# Designing a minibinder against the HlyB C-terminal domain-containing protein of *Limnohabitans* sp. 2KL-1

The target is the haemolysin activator HlyB C-terminal domain-containing protein from *Limnohabitans* sp. 2KL-1; the sequence used may be one domain of it. The binder is a 67-residue minibinder.

Target: MGSDVGTYRYAEVTVQWCHALYEPGFWQFKASGLIRFKPSGELSSLDRFYLGGQDTVRGYSLGSASGDQGVLAQLEMRRSLRYAGLVSGEAYAFLDWGTAQDPAKSASDRLRSAGLGAQLKVNDTLGVDVMASRQLAPHLTSPTRVMVRLVLSH

Starting binder: GSWLMIEIRLIDGDELLKRILIIQDLDAKVPVYHFFYLDKDKEIKKIVIEADNIEDAFKEFFEKINQ

Co-folded model of the target and the binder:
Amino acid sequence: MGSDVGTYRYAEVTVQWCHALYEPGFWQFKASGLIRFKPSGELSSLDRFYLGGQDTVRGYSLGSASGDQGVLAQLEMRRSLRYAGLVSGEAYAFLDWGTAQDPAKSASDRLRSAGLGAQLKVNDTLGVDVMASRQLAPHLTSPTRVMVRLVLSH
Amino acid sequence: GSWLMIEIRLIDGDELLKRILIIQDLDAKVPVYHFFYLDKDKEIKKIVIEADNIEDAFKEFFEKINQ
């Protein structure tokens, strides 16, 4: 019997905006926001809200902030690069911001970071992503990081 | 070109109870909202709503799916 939604433990609302310019140089501007809301005081389980890592506030380690609720905002700018020969790529810049609230703590954790990167396609199968990030606030371990990642595609 | 996406997810533990996705082409001359949602049988359904703003679009969406 398909009734109402019932009781839920948390909700997430995501908003993404994208603006692409095709001249000159094929720019993309992206802004996104995510809000995690927990409507009741039920105990948290494996569904905690984590910040840090490559998908949220880049430049911080995964779990540098966590809680039952929180907000994430990301701004990103990308530009397509064209190379003579076999290589193509994108350069990008980003600004990430987030906060997580744990009801067991008196204060929320806040993270802010910024960075630059380039994603280069070496051939049809192999790509390289190089990213430099800076922890803006707070400064935790290794506040400036460089990451190199090999990406295989087919 | 410009577009806007809004996604709403309601979760109970591991179970996704409700998911609504709204997409709008901001370059269109008239505001048109494309709603994607899961019906009672967990099938993806689409409703296209022309409204002056997102609030009015949501009101019309909920009226239609509650029929």

Everything said here about structure and binding comes from computational prediction, and none of it has been measured.

## The site

The modelled interface is mostly two strands lying edge to edge. Binder residues 1 to 11 pair with target residues 20 down to 10, so the numbers rise on one chain as they fall on the other. Backbone hydrogen bonds join binder G1 to target A20, W3 to C18, M5 to Q16, E7 to T14, R9 to E12, and I11 to both R9 and Y10.

Side chains add to this ladder. Binder W3 packs against target Q16 and C18, and M5 against Q16. Binder L4, I6 and I8 cover target W17, V15 and V13 in turn, while L10 rests on Y8 and A11 and I11 on Y10. Binder S2 hydrogen-bonds to target H19. Two salt bridges are predicted: binder R9 with target E12, and binder D12 with target R9. Further along, binder L17 touches target Y8 and K18 touches V5.

Each design below changed the template, meaning the best design so far. Both chains have an R9, a Y10 turns up on both, and each has an E12 at some stage, so the chain is always stated.

## M5N + L10F

This design changed two strand residues. M5 packed against target Q16 and shared a backbone hydrogen bond with it, and L10 packed against target Y8 and A11.

The pair is predicted to be strongly deleterious, and the starting design remained the template. The model could no longer place either new residue reliably, so there are no new contacts to interpret. Asparagine is smaller and more polar than methionine, which may have weakened the packing at Q16, but the two mutations were not separated.

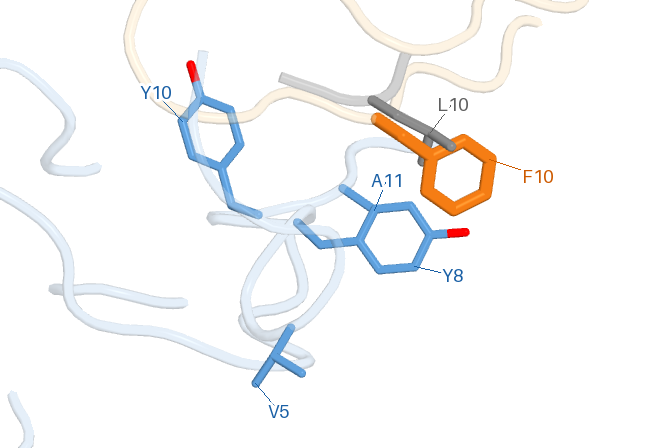
Close-up of L10F, with target residues V5, Y8, Y10 and A11; the old side chain is gray, the new one orange and the target's residues blue. Each close-up shows one of several predicted models, with close polar atoms joined by dashes; some don't hold up in repeat predictions, and the text doesn't count them.

## L4F + I11H

Here L4, which packed on target W17, became phenylalanine. I11, which paired with target R9 and Y10 through its backbone and packed on Y10, became histidine.

Predicted affinity is higher, and this design became the template. F4 covered target V15 as well as W17. H11 kept its backbone bond to target Y10 and its packing there, and added another hydrogen bond to that residue. There were losses too: binder G1 no longer paired with target A20, the binder R9 salt bridge to target E12 disappeared, and S2 switched from H19 to the backbone of A20. A histidine side chain can hydrogen-bond and an isoleucine side chain cannot, which may have helped, though F4 could share the credit.

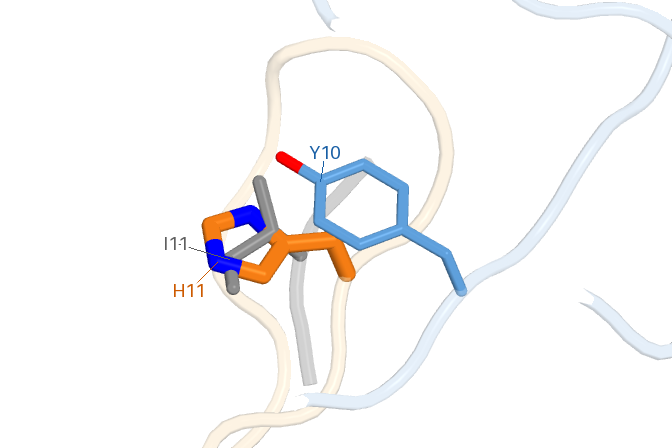
Close-up of I11H beside target Y10.

## F4L + R9E + D27V

Three positions changed. F4 packed on target V15 and W17, binder R9 held a backbone hydrogen bond with target E12, and the loop residue D27 came only marginally near target Y22.

The combination is predicted to be highly deleterious, so the template was unchanged. L4 still covered target W17 but not V15. Binder E9 kept the backbone bond while bringing a second negative charge close to target E12, and V27 made no lasting contact. Repulsion between the two glutamates is a likely contributor, although this design cannot isolate it.

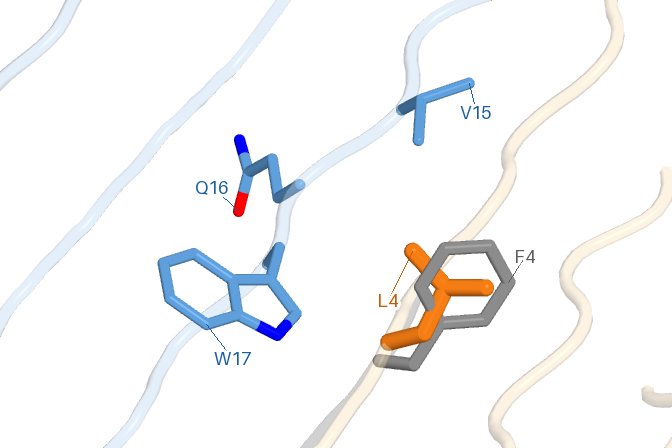
Close-up of F4L, with target residues V15, Q16 and W17.

## W3Y + H34N

W3 packed on target Q16 and C18 and paired with C18 through its backbone. H34, on another strand of the binder, had no stable contact with the target.

This pair is predicted to be neutral, and the template stayed as it was. Y3 kept both the backbone bond and the packing at target C18 but gave up Q16. N34 remained out of contact. Binder D14 also moved out of range of target D47, a neighbour of the same charge. Tyrosine is aromatic like tryptophan, which may be why the smaller ring was tolerated.

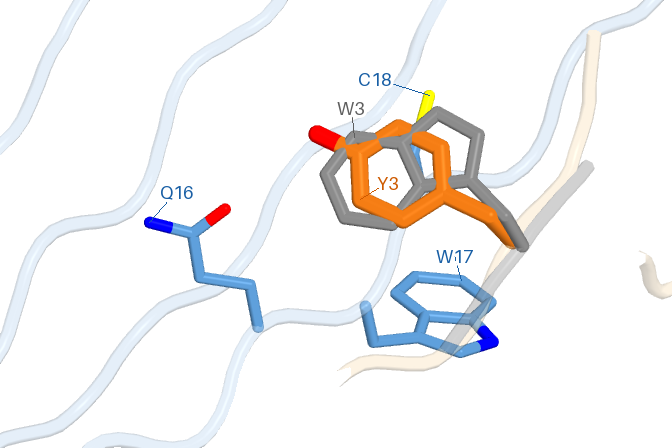
Close-up of W3Y from the design with H34N, with target residues Q16, W17 and C18.

## W3Y + L10Y + D12E

W3Y was tried again with two new partners. W3 still packed on target Q16 and C18 and paired with C18, L10 packed on target A11, and D12 lay at the fringe of target T7 and R9.

The trio is predicted to be beneficial, and it became the template. Y3 behaved as before, keeping target C18 and losing Q16. Y10 packed on target R9 and hydrogen-bonded to it, while binder E12 packed on the same arginine and formed a salt bridge with it. Glutamate carries the same charge as aspartate on a longer side chain, which probably helped it engage target R9. Since W3Y had looked neutral beside H34N, positions 10 and 12 are the likelier sources of the gain, but that is not proven.

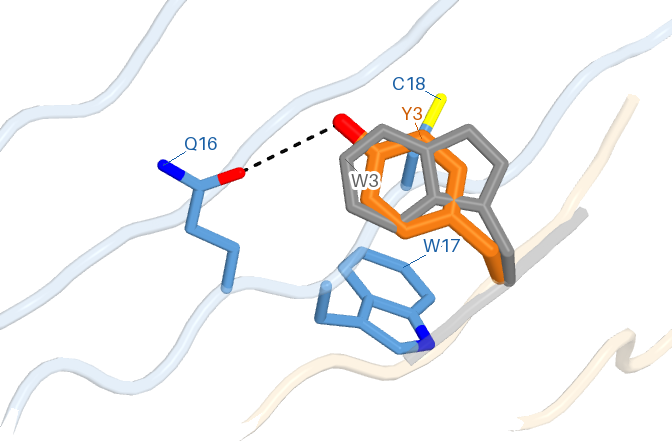
Close-up of W3Y from the design with L10Y and D12E, with target residues Q16, W17 and C18.

## F4L + K18M + R19Y

This design returned position 4 to leucine, replacing an F4 that packed on target V15. It also changed K18 and R19, neither of which had a stable target contact by this stage.

Predicted affinity is higher, and the design was carried forward as the template. The contacts do not say why: L4 made only light contact with target V15, Q16 and W17, and neither M18 nor Y19 settled against the target. The benefit may come from within the binder, but nothing here shows that, and the three mutations cannot be ranked.

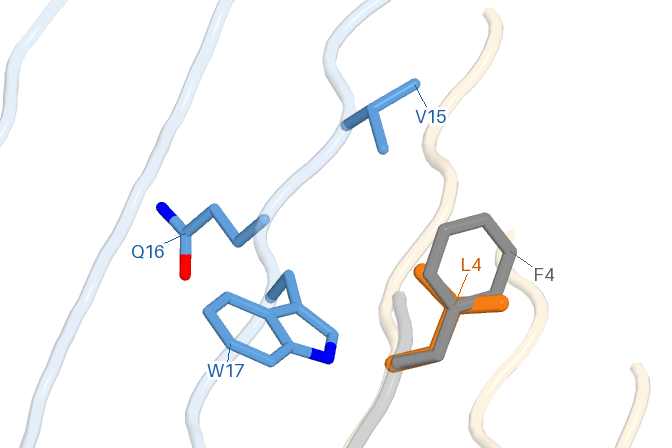
Close-up of F4L from the design with K18M and R19Y, with target residues V15, Q16 and W17.

## S2M + R9I

S2 hydrogen-bonded through its side chain to the backbone of target A20. Binder R9 kept its backbone bond with target E12.

The pair is predicted to be strongly deleterious, and the template did not change. M2 packed on target W17 and H19, I9 retained the backbone bond, and binder G1 regained its pairing with target A20. A hydrogen bond between binder D27 and target Y22 was lost. Methionine cannot replace the serine hydrogen bond, a plausible part of the cost, but R9I may matter as much.

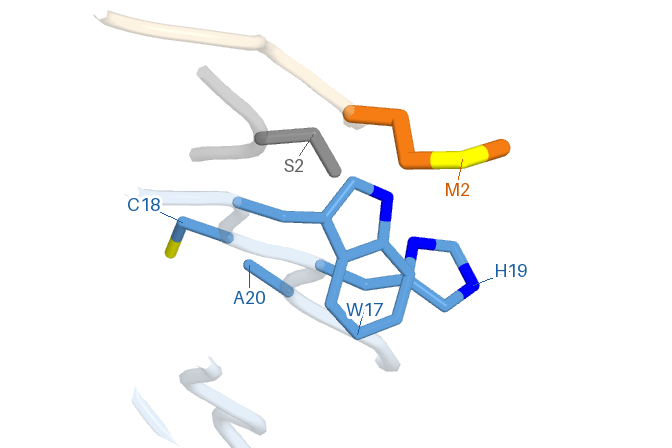
Close-up of S2M, with target residues W17, C18, H19 and A20.

## L4G + H11Y + E12D

L4 lightly touched target V15, Q16 and W17. H11 paired with target Y10 through its backbone and packed on it. Binder E12 packed on target G6 and R9 and formed a salt bridge with R9.

Together these are predicted to be deleterious, and the template was kept. G4 was left with a slight contact at target Q16. Y11 reproduced the contacts of H11, and D12 held the salt bridge to target R9 but lost G6. Glycine and aspartate both offer less side chain than the residues they replaced, which is a reasonable guess at the cause.

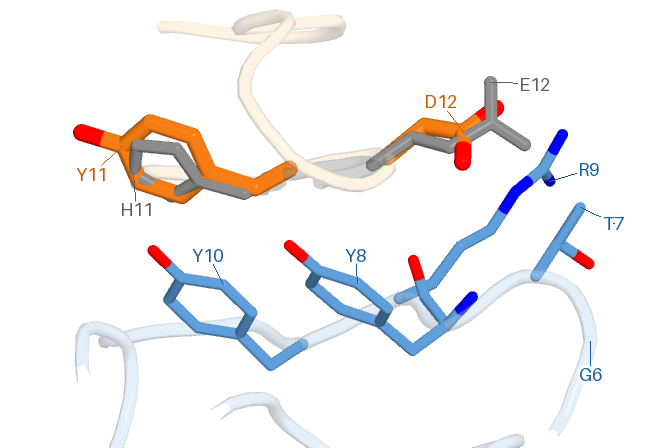
Close-up of E12D and H11Y, with target residues G6, T7, Y8, R9 and Y10.

## Y3W + E7L + Y10T

Y3 packed on target C18 and paired with it. E7 contributed a backbone bond to target T14, and binder Y10 packed across target R9, Y10 and A11.

Predicted affinity is much lower, and the template stood. W3 recovered target Q16 while keeping C18, and L7 kept the backbone bond, but T10 reached only target A11. Nearby, binder G1 paired with target A20, S2 switched from the backbone of A20 to H19, L4 packed on W17, and the D27 bond to target Y22 was lost. Threonine is small and has no aromatic ring, so reduced cover over target R9 and Y10 is a likely factor.

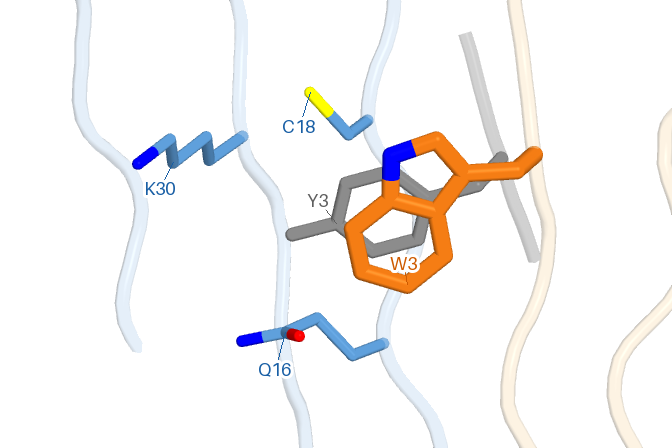
Close-up of Y3W from the design with E7L and Y10T, with target residues Q16, C18 and K30.

## M5S + R9E

M5 packed on target T14 and Q16 and paired with Q16. Binder R9 was bonded to target E12 through its backbone.

This pair is predicted to be deleterious, leaving the template in place. Both backbone bonds survived, but S5 lost all the side-chain packing, and binder E9 again sat near the like charge of target E12. Binder G1 paired with target A20, S2 moved to H19, L4 packed on W17, and D27 released Y22. Serine is too short to replace methionine's cover, which may explain some of the loss.

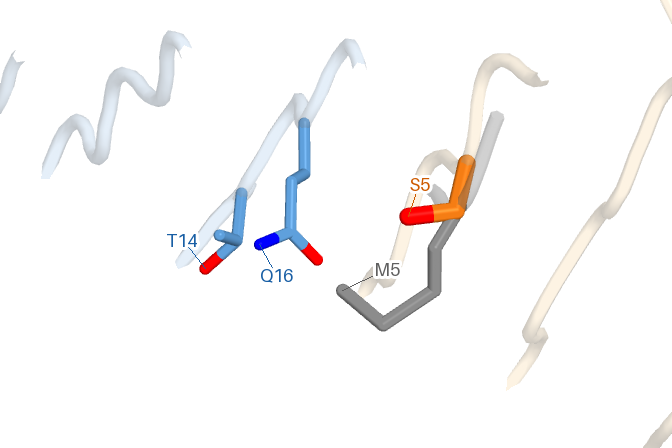
Close-up of M5S, with target residues T14 and Q16.

## E7A + R9K + L26M

E7 and binder R9 supplied backbone bonds to target T14 and E12 respectively. L26, in a loop, lightly touched target W17 and C18.

The three are predicted to be deleterious, and the template was retained. A7 and K9 kept their backbone bonds, and M26 still grazed target W17. Binder G1 gained its bond to target A20, S2 moved to H19, and D27 lost Y22. Lysine even preserves the positive charge at position 9, so the direct contacts leave the result largely unexplained.

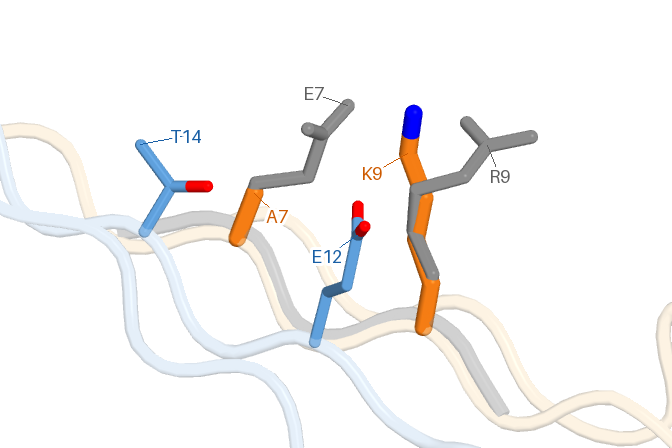
Close-up of R9K and E7A, with target residues E12 and T14.

## L4I + M5I + Y10F

L4 made light contact with target V15, Q16 and W17. M5 packed on target T14 and Q16 and paired with Q16, and binder Y10 packed on target R9, Y10 and A11.

Predicted affinity is lower, so the template held. I4 packed on target W17, and F10 covered the same three residues as the tyrosine had. I5 kept its backbone bond but lost its packing. Isoleucine's side chain is shorter than methionine's, and that lost cover is the clearest change, though not a proven cause.

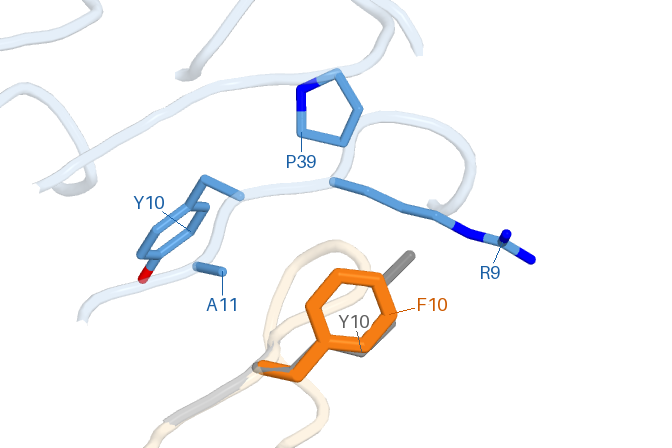
Close-up of Y10F, with target residues R9, Y10, A11 and P39.

## S2Y + Y3I + L4Q

Three neighbours changed at the start of the strand. S2 hydrogen-bonded to the backbone of target A20, Y3 packed on and paired with target C18, and L4 lightly touched V15, Q16 and W17.

The trio is predicted to be highly deleterious, and the template was not replaced. Y2 now packed on and paired with target C18, as Y3 had done. Q4 paired with target Q16, formerly the partner of M5, and packed on Q16 and C18. I3 had only slight contact with Q16 and W17, G1 bonded to H19 through its backbone, and the D27 bond to Y22 was gone. This end of the strand seems to have slipped by one residue, perhaps because the aromatic ring had moved to position 2.

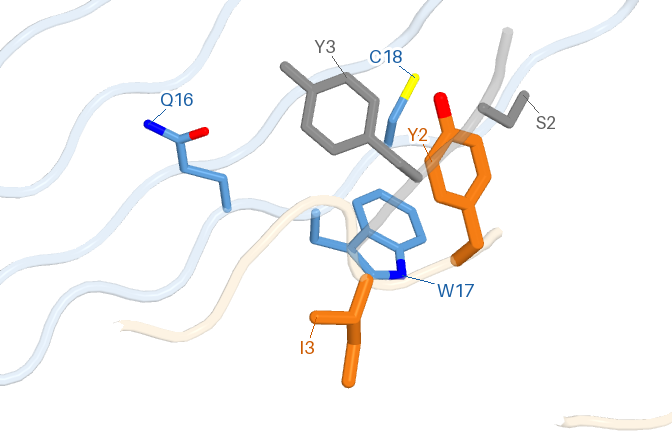
Close-up of S2Y and Y3I, with the old binder laid onto the new pose and target residues Q16, W17 and C18.

## Y3W + M5N

Y3 packed on target C18 and paired with it, and M5 packed on target T14 and Q16 and paired with Q16.

The pair is predicted to be deleterious, and the template stayed put. W3 and N5 kept only their backbone bonds. Binder G1 bonded to target A20, S2 to H19, and L4 packed on W17, while D27 lost Y22. Asparagine, being polar and smaller than methionine, is a poorer packing residue, which may account for part of the drop.

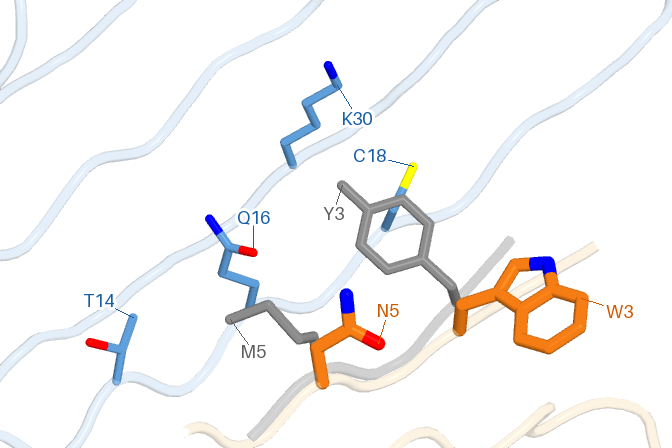
Close-up of Y3W and M5N, with target residues T14, Q16, C18 and K30.

## E7Y + I8K + E12M

E7 provided a backbone bond to target T14, I8 packed on target V13, and binder E12 packed on target G6 and R9 with a salt bridge to R9.

This combination is predicted to be strongly deleterious, and the template was unaffected. The model gave no dependable placement for the new residues, so their contacts cannot be read. Methionine has no charge with which to hold target R9, one likely weakness among three untested separately.

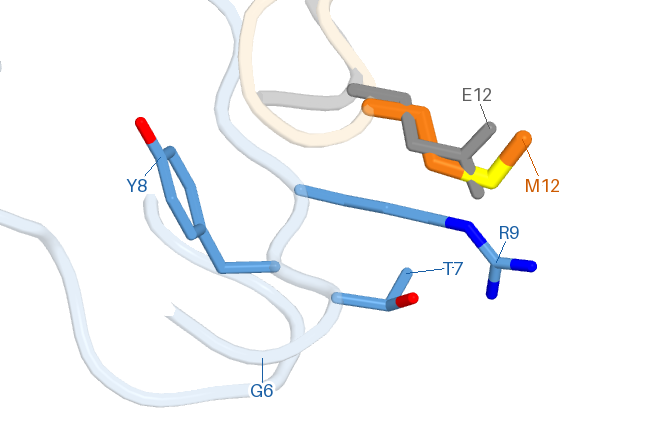
Close-up of E12M, with target residues G6, T7, Y8 and R9.

## R9L + Y10R + D14Y

Binder R9 was bonded to target E12 through its backbone, and binder Y10 packed on target R9, Y10 and A11. D14, in a loop, sat near the like charge of target D47.

Predicted affinity is much lower, and the template remained. L9 kept the backbone bond and packed on target Y10 and E12. Binder R10 touched only target A11, and Y14 lightly met Y8, S44 and D47. Binder G1 paired with target A20, S2 bonded to and packed on H19, and D27 lost Y22. Placing a positive side chain where tyrosine had covered target R9 probably invited repulsion.

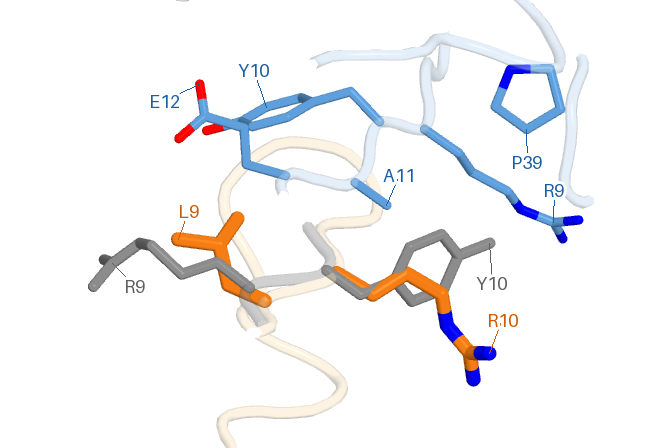
Close-up of Y10R and R9L, with target residues R9, Y10, A11, E12 and P39.

## Y3F + E7F + L26F

Y3 packed on and paired with target C18, E7 had its backbone bond to target T14, and L26 lightly touched W17 and C18.

The three phenylalanines are predicted to be highly deleterious together, and the template was kept. F3 matched the contacts of Y3, F7 kept the backbone bond, and F26 lost touch with the target. Binder R9 even regained its salt bridge to target E12, and D14 moved clear of D47. G1 paired with target A20, S2 switched to H19, and D27 lost Y22. These changes do not account for so large a drop.

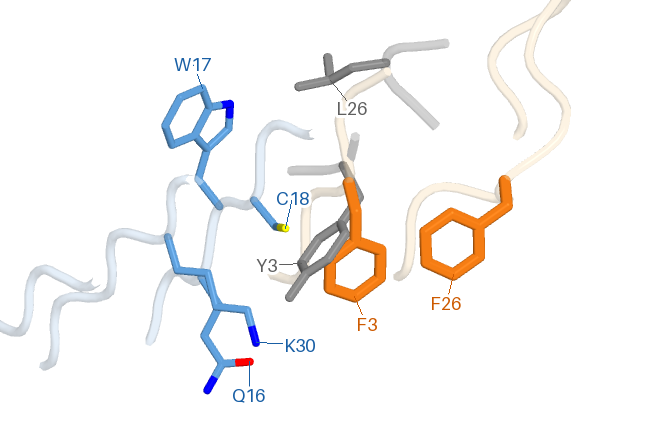
Close-up of Y3F and L26F, with target residues Q16, W17, C18 and K30.

## S2Q + R9N

S2 hydrogen-bonded to the backbone of target A20, and binder R9 held its backbone bond with target E12.

This pair is predicted to be deleterious, with no change of template. Q2 hydrogen-bonded to target W17 instead and packed on H19, while N9 kept the backbone bond. Binder G1 paired with target A20, L4 packed on W17, and D27 lost Y22. Glutamine can hydrogen-bond, but its longer side chain may not suit the place serine occupied at A20.

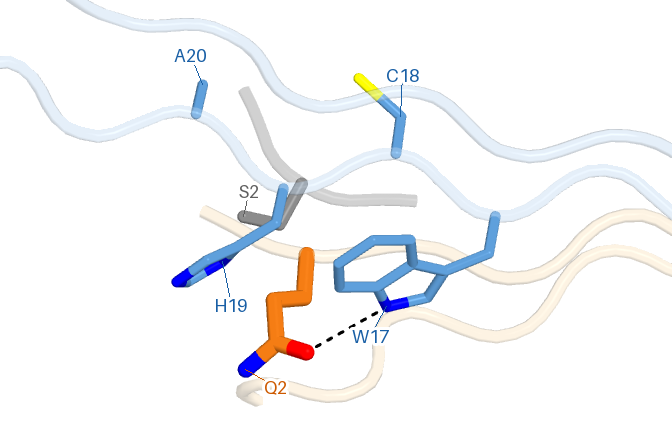
Close-up of S2Q, with target residues W17, C18, H19 and A20.

## I8S + R9L + L26Q

I8 packed on target V13, binder R9 was bonded to target E12 through its backbone, and L26 lightly touched target W17 and C18.

Predicted affinity is lower, and the template was not displaced. S8 had only slight contact with target E12 and V13. L9 kept the backbone bond and packed on E12, and Q26 gained a hydrogen bond to W17. Binder G1 paired with target A20, S2 moved to H19, and D27 lost Y22. Serine is small and polar, a weak match for a valine, so position 8 is a plausible source of the loss.

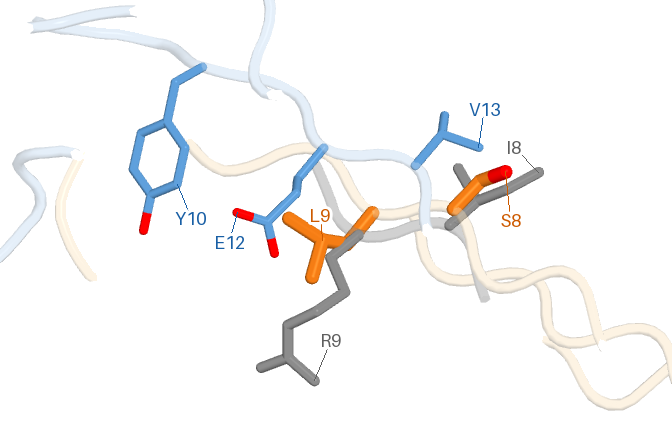
Close-up of R9L and I8S, with target residues Y10, E12 and V13.

## The best design

The best prediction came from F4L + K18M + R19Y. Relative to the start it carries W3Y, L10Y, I11H, D12E, K18M and R19Y, with leucine back at position 4. Its predicted affinity is far higher than that of the starting design, and its interface is modelled with confidence.

Final binder: GSYLMIEIRYHEGDELLMYILIIQDLDAKVPVYHFFYLDKDKEIKKIVIEADNIEDAFKEFFEKINQ

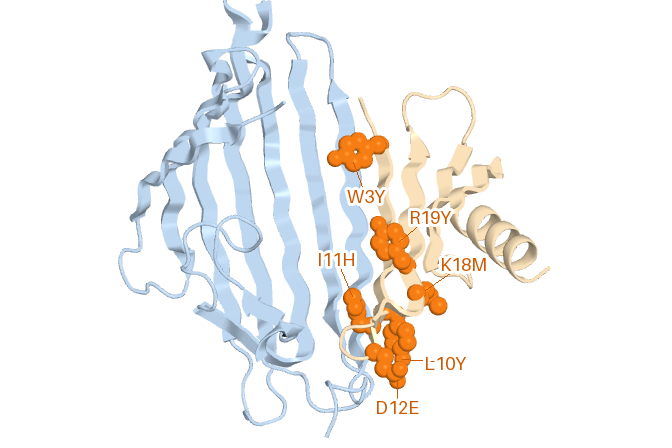
The whole final complex, with the target pale blue, the binder pale orange and the side chains that differ from the start shown as orange spheres.

## What this target wants from a binder

Mutations always came in groups, so these lessons are what the predictions favor, not proven effects of single residues.

The base is a binder strand paired with target residues 10 to 20. Pairing alone is not enough: many designs kept the backbone bonds and were still predicted to be worse.

Position 3 favors an aromatic side chain against target C18. Tyrosine served well, and tryptophan gave no clear advantage. Position 5 favors methionine over target T14 and Q16; asparagine, serine and isoleucine all appeared in weaker designs. Position 8 favors a greasy residue such as isoleucine against target V13, not serine or lysine. Position 4 is less settled, since leucine and phenylalanine both appeared in improved designs.

Around target R9, the predictions favor tyrosine at position 10 and glutamate at position 12, pairing an aromatic cover with an opposite charge. Avoid arginine or a small threonine at 10, and a shortened or uncharged side chain at 12. Histidine at 11 suits target Y10.

Keep serine at position 2, where it can bond to the backbone of target A20. Keep arginine at position 9 and glutamate at 7 as well: every replacement tried there sat in a weaker design, though the contacts do not fully explain why. Glutamate at 9 carries the clearest warning, because it faces target E12.

Finally, watch the loop. The bond between binder D27 and target Y22 was missing from most designs that fell short of the final template, which makes it a useful sign of a well-seated binder, but not a demonstrated cause.